Substitutions in a minibinder against MarR

The target was the DNA-binding transcriptional repressor MarR, from the Bacteroidota/Chlorobiota group.

Target sequence: MFSMKTSENIISDYFSNLEFTLKSYKKHLSSIFDKSSILITPDQWQVLDIIVNHKDIKYSEIAVISGKDIASVNRIIDLLNQKGYVSRQTDPNNRRRVILGVSNDGVKIHKRAGELINIESKKLLDGFKEKRIIKAGKDV

Starting binder sequence: GPYEKMTMEELLLEMLDLFAEVKEAIEEKDKEKIKEINEQAQKVSMEAMKRMKKGGMSPEERELFGLLMQIGFEIGILAILAQ

All structures and outcomes here are model predictions, untested by experiment.

Round 1 changed the binder's L to E at position 78 and A to Y at position 79, both in helix 3. L78 had packed against target F20 and T21, while A79 grazed target K131. The variant was predicted to bind worse and was discarded. It had no reliable pose. A charge beside the F20 ring may have been costly, as may the added bulk at 79.

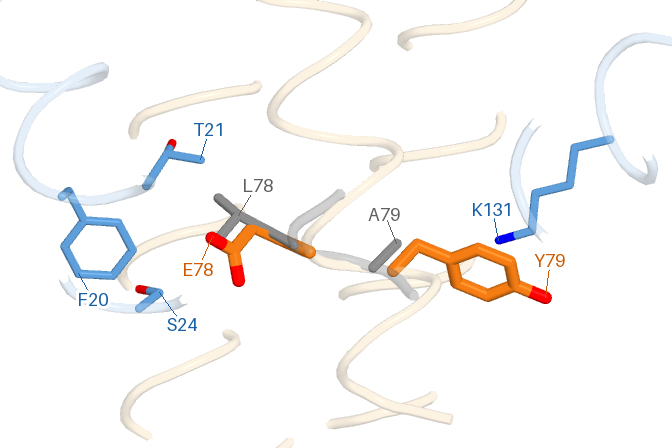
Binder L78E and A79Y, overlaid on the parent pose near target F20, T21 and K131, with old side chains gray, new ones orange and target residues blue. In every panel, a dashed line is a polar contact in that particular model; some don't hold up in repeat predictions, and the text doesn't count them.

Round 2 substituted E to F at position 9 and L to F at position 81. E9, in helix 1, had brushed target S7 and I10; L81, in helix 3, lay against target Y25, H28 and L124. The pair probably impaired modelled binding, so the parent sequence stayed. The placement became uncertain, perhaps because a rigid ring fitted poorly at 81.

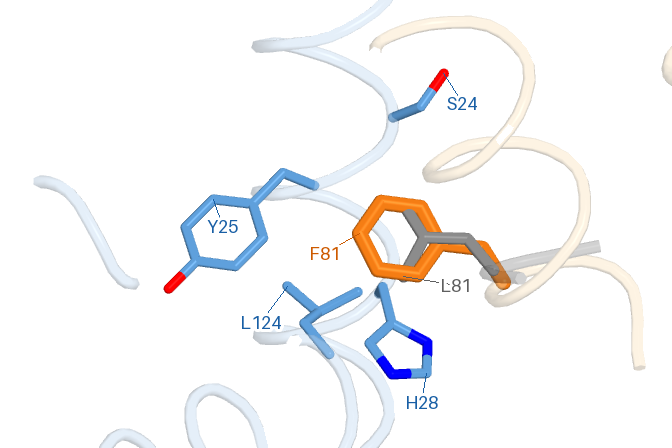
Binder L81F with target S24, Y25, H28 and L124.

Round 3 made M to P at position 46 and Q to M at position 83. M46, in helix 2, had rested on target K135, and the terminal Q83 hardly reached target K131. This was likely a setback for predicted binding and was set aside. No dependable pose emerged. Proline lacks a backbone hydrogen-bond donor and may have disrupted helix 2.

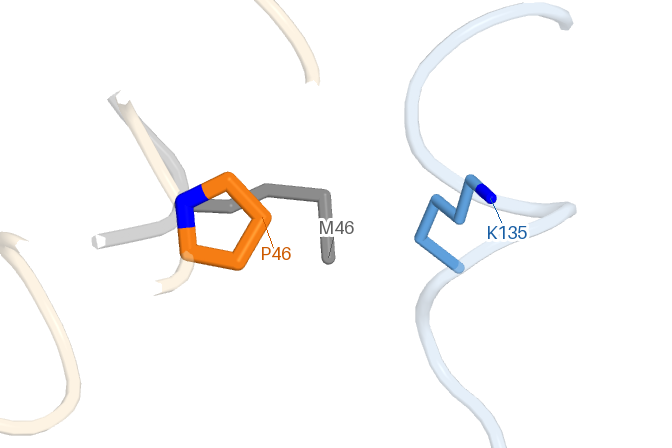
Binder M46P, overlaid on the parent pose beside target K135.

Round 4 changed K to H at position 23 and Q to R at position 70. K23, in helix 1, had leaned on target F20, while Q70, in helix 3, packed against and hydrogen-bonded to target Y14. The variant was dropped, with weaker binding predicted. Its pose was unresolved, and either substitution could have disturbed the fit against a target ring.

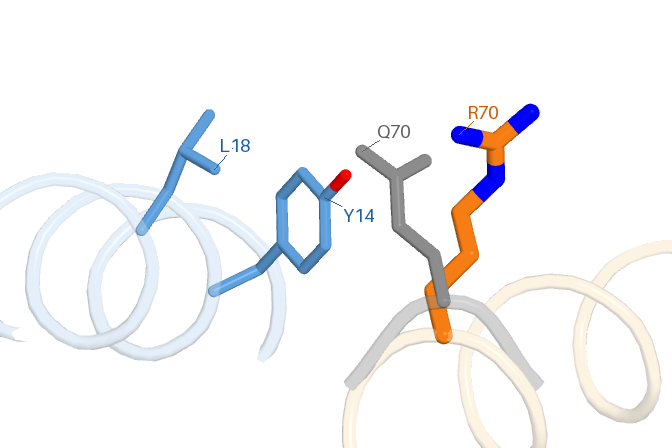
Binder Q70R with target Y14 and L18.

Round 5 substituted L to Q at position 13 and L to I at position 81. L13, in helix 1, had contacted target I10, and L81 met target Y25, H28 and L124. Predicted affinity rose, and the variant became the parent sequence. Q13 only grazed target K5. I81 lay against target S24, Y25 and H28, and binder I77 picked up target T21. Isoleucine's earlier branch point may have seated helix 3 better, though its effect was not separated from that of Q13.

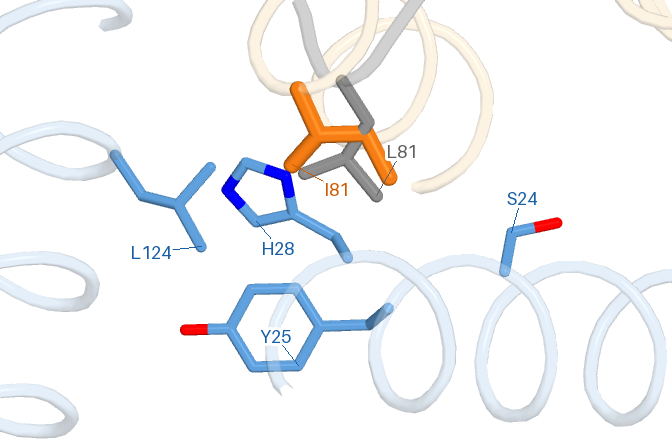
Binder L81I with target S24, Y25, H28 and L124.

Round 6 made K to M at position 23 and I to Q at position 81. The old residues had touched target F20 and the target's S24, Y25 and H28 patch, respectively. The variant was predicted to bind far worse and was rejected. It could not be placed reliably. A polar amide may have suited that patch poorly, or the lysine may have been missed.

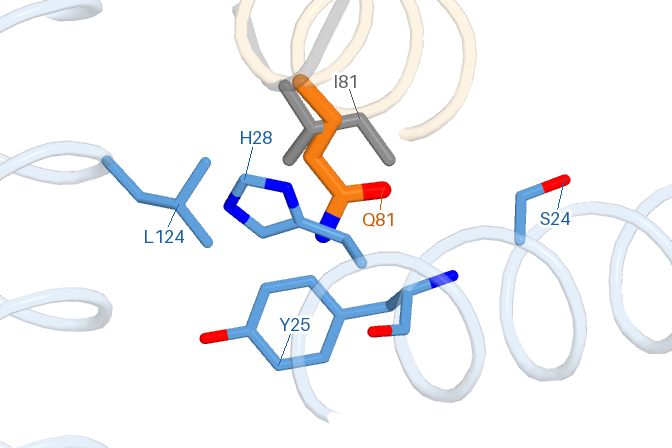
Binder I81Q, overlaid on the parent pose near target S24, Y25 and H28.

Round 7 changed Q to Y at position 42 and E to H at position 74. Q42, in helix 2, had touched target K135, and E74, in helix 3, lay on target L18 and T21. For predicted binding this was a probable wash, and the parent sequence stood. Y42 added target K131 and H74 added target Y14. Binder N38 also hydrogen-bonded to target K131, and binder L64 reached target F2. The extra contacts brought no evident benefit.

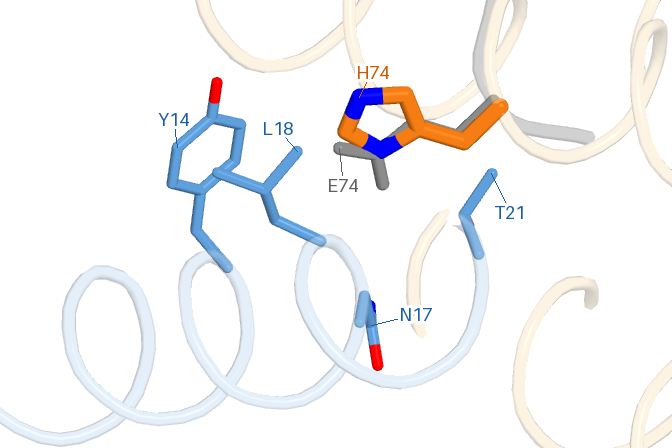
Binder E74H with target Y14, N17, L18 and T21.

Round 8 substituted M to D at position 46 and G to Y at position 76. In this parent, M46 touched target D139, while G76, in helix 3, barely reached target F128. The pair was likely an improvement in predicted binding and was carried forward. D46 had no stable contact, but Y76 packed against target L124, G127 and F128 and hydrogen-bonded to the backbone of L124 and F128. The pose shifted, with binder I77 leaving target F128 and binder I80 leaving G127 and F128. Tyrosine plausibly filled space that glycine had left empty, its hydroxyl anchoring the ring.

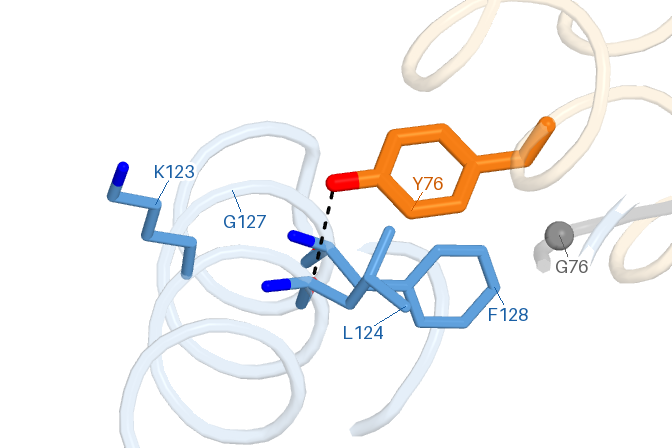
Binder G76Y with target K123, L124, G127 and F128.

Round 9 made M to N at position 69 and I to L at position 80, both in helix 3. M69 had no lasting target contact, and I80 rested on target L124. The variant was dropped for weaker predicted binding. N69 stayed clear of the target and L80 still met L124, so the contacts did not explain the result.

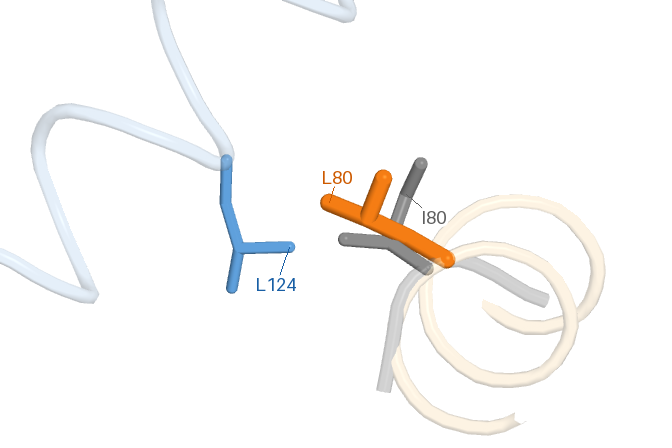
Binder I80L with target L124.

Round 10 changed Q to N at position 70 and E to L at position 74. Q70 had hydrogen-bonded to target Y14, and E74 contacted target L18 and T21. Predicted affinity fell, leaving the parent sequence in place. L74 added target N17, while N70 still touched Y14 but lost the hydrogen bond. The shorter amide probably could not reach, which may have outweighed any benefit at 74.

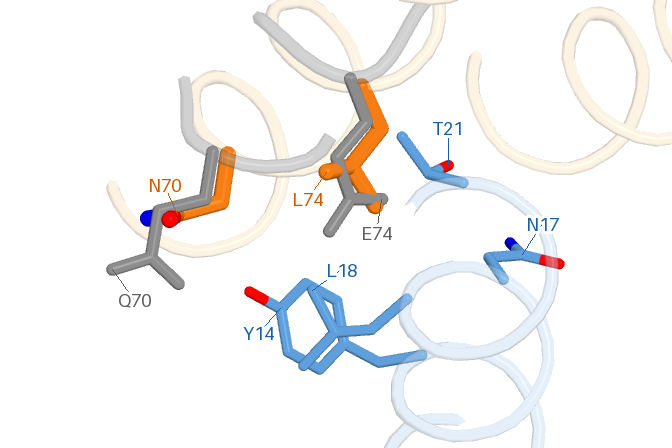
Binder E74L and Q70N with target Y14, N17, L18 and T21.

Round 11 substituted F to Q at position 19 and Y to L at position 76. F19, in helix 1, had packed against target N17 and F20; Y76 lay along target L124, G127 and F128, bonded to the backbone. The variant was predicted to bind much worse and was discarded. No trustworthy pose remained. Both rings and the tyrosine hydroxyl were gone, and any of these losses could have contributed.

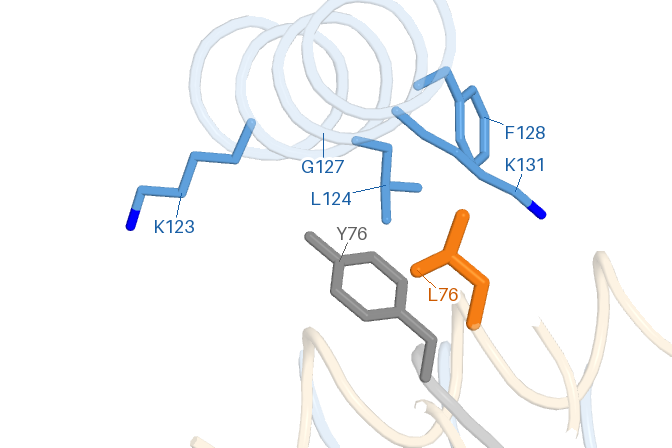
Binder Y76L with target L124, G127, F128 and their neighbours.

Round 12 made E to F at position 9 and K to T at position 23. E9 had no persistent target contact, while K23 lay on target F20. Modelled binding was probably severely impaired, and neither substitution was kept. The pose was uncertain. Threonine may have been too short to cover F20, although F9 had also appeared in round 2 and remained a suspect.

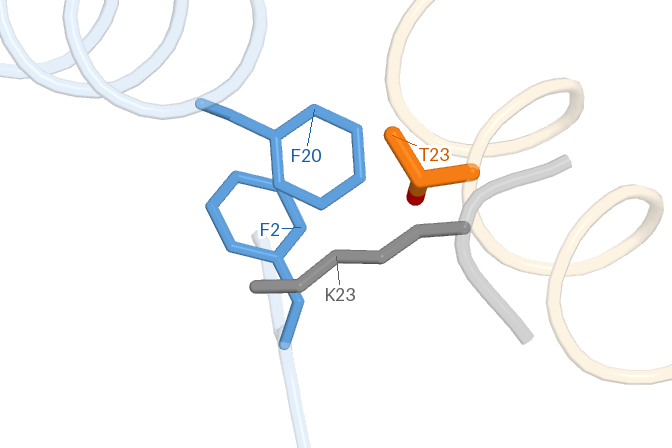
Binder K23T with target F2 and F20.

Round 13 changed K to M at position 23 and I to G at position 81, residues that had met target F20 and target S24, Y25 and H28, respectively. This was likely a large setback for predicted binding, so the parent sequence stayed. The variant found no reliable placement. Glycine offered no side chain for packing and tends to loosen helices, but M23, shared with round 6, could also have been responsible.

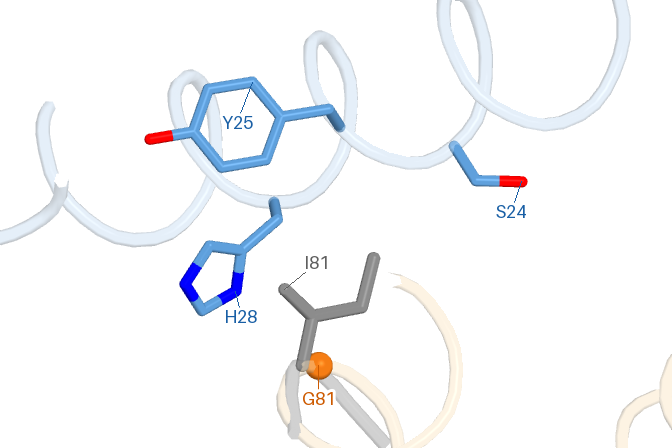
Binder I81G, overlaid on the parent pose near target S24, Y25 and H28.

Round 14 substituted L to I at position 12 and E to M at position 74. L12, in helix 1, had touched target I10, and E74 sat on target L18 and T21. The variant was kept as the parent sequence, with stronger binding predicted. I12 retained I10, while M74 spread across target Y14, N17, L18 and T21. A flexible, uncharged chain may have followed this surface better than histidine or leucine, though each came with a different second substitution.

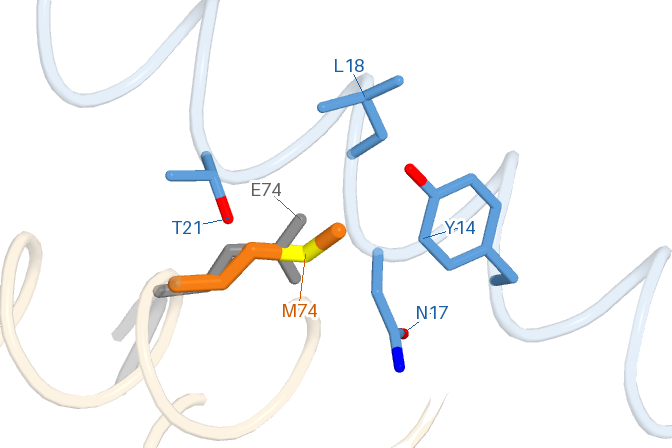
Binder E74M with target Y14, N17, L18 and T21.

Round 15 made M to L at position 57 and I to Y at position 80. M57, in a loop, had no steady contact, and I80 touched target L124. Predicted affinity increased, and both substitutions were carried forward. L57 remained off the target. Y80 packed against target E120, K123 and L124 and hydrogen-bonded to E120. Its longer reach and hydroxyl offered the likelier explanation.

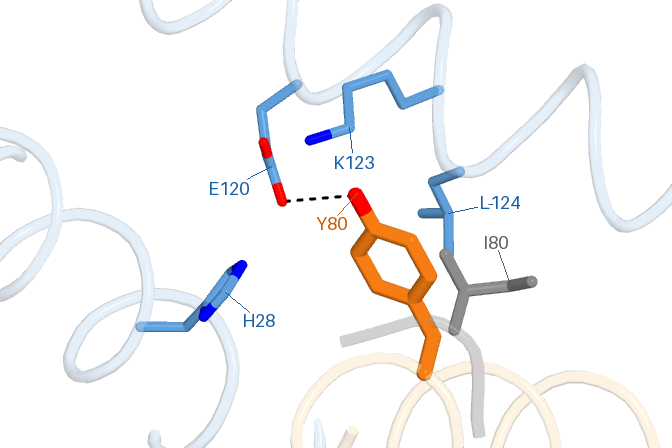
Binder I80Y with target H28, E120, K123 and L124.

Round 16 changed E to M at position 60 and Y to L at position 80. E60, in helix 3, had touched target M1; Y80 met target E120, K123 and L124 and bonded to E120. The variant was predicted to bind far worse and was rejected. M60 lost its contact, and L80 kept K123 and L124 but lost E120, while binder L16 gained target I10. This was consistent with a role for the tyrosine's hydrogen bond, though the change at 60 may have shared the cost.

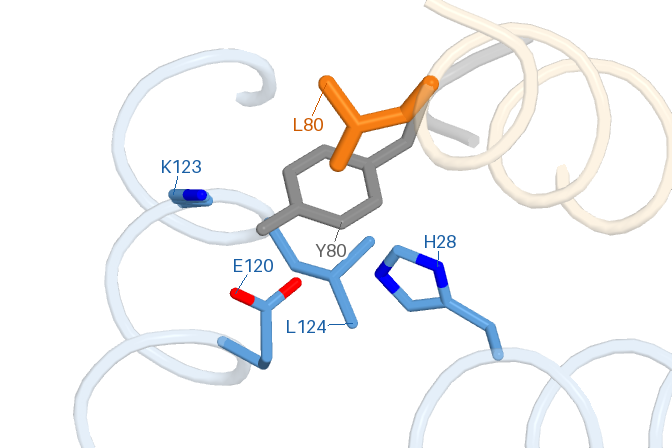
Binder Y80L with target H28, E120, K123 and L124.

The best design came from round 15 and was predicted to bind far better than the start, with a confidently modelled interface. It carried I12, Q13, D46, L57, M74, Y76, Y80 and I81. In this complex, binder D46 formed a salt bridge with target K135 that had not been seen in round 8.

Final binder sequence: GPYEKMTMEELIQEMLDLFAEVKEAIEEKDKEKIKEINEQAQKVSDEAMKRMKKGGLSPEERELFGLLMQIGFMIYILAYIAQ

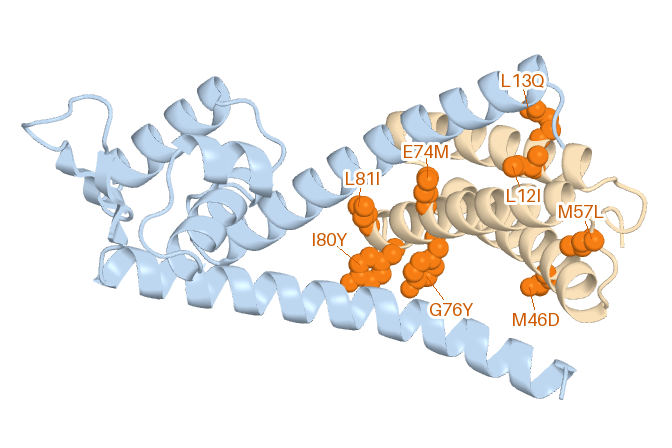
The final complex, with the target pale blue, the binder pale orange and side chains that differ from the start as orange spheres.

Overall, the predictions favored an interface carried by binder helix 3. Along the target's Y14 to H28 stretch, they favored a glutamine long enough to hydrogen-bond at binder position 70, a flexible methionine at 74, and aliphatic side chains at 77, 78 and 81, with isoleucine at 81. Along the target's E120 to F128 stretch, they favored tyrosines at 76 and 80, combining ring packing with hydrogen bonds, alongside binder F73 on target F128. Helix 1 supported this with F19 and K23 against target F20 and I12 against target I10.

The predictions argued against proline at binder position 46, charge at 78, arginine or asparagine at 70, leucine at 76 or 80, phenylalanine, glutamine or glycine at 81, and replacing F19 or K23. Because every substitution was made in a pair, these single-position preferences remained inferences.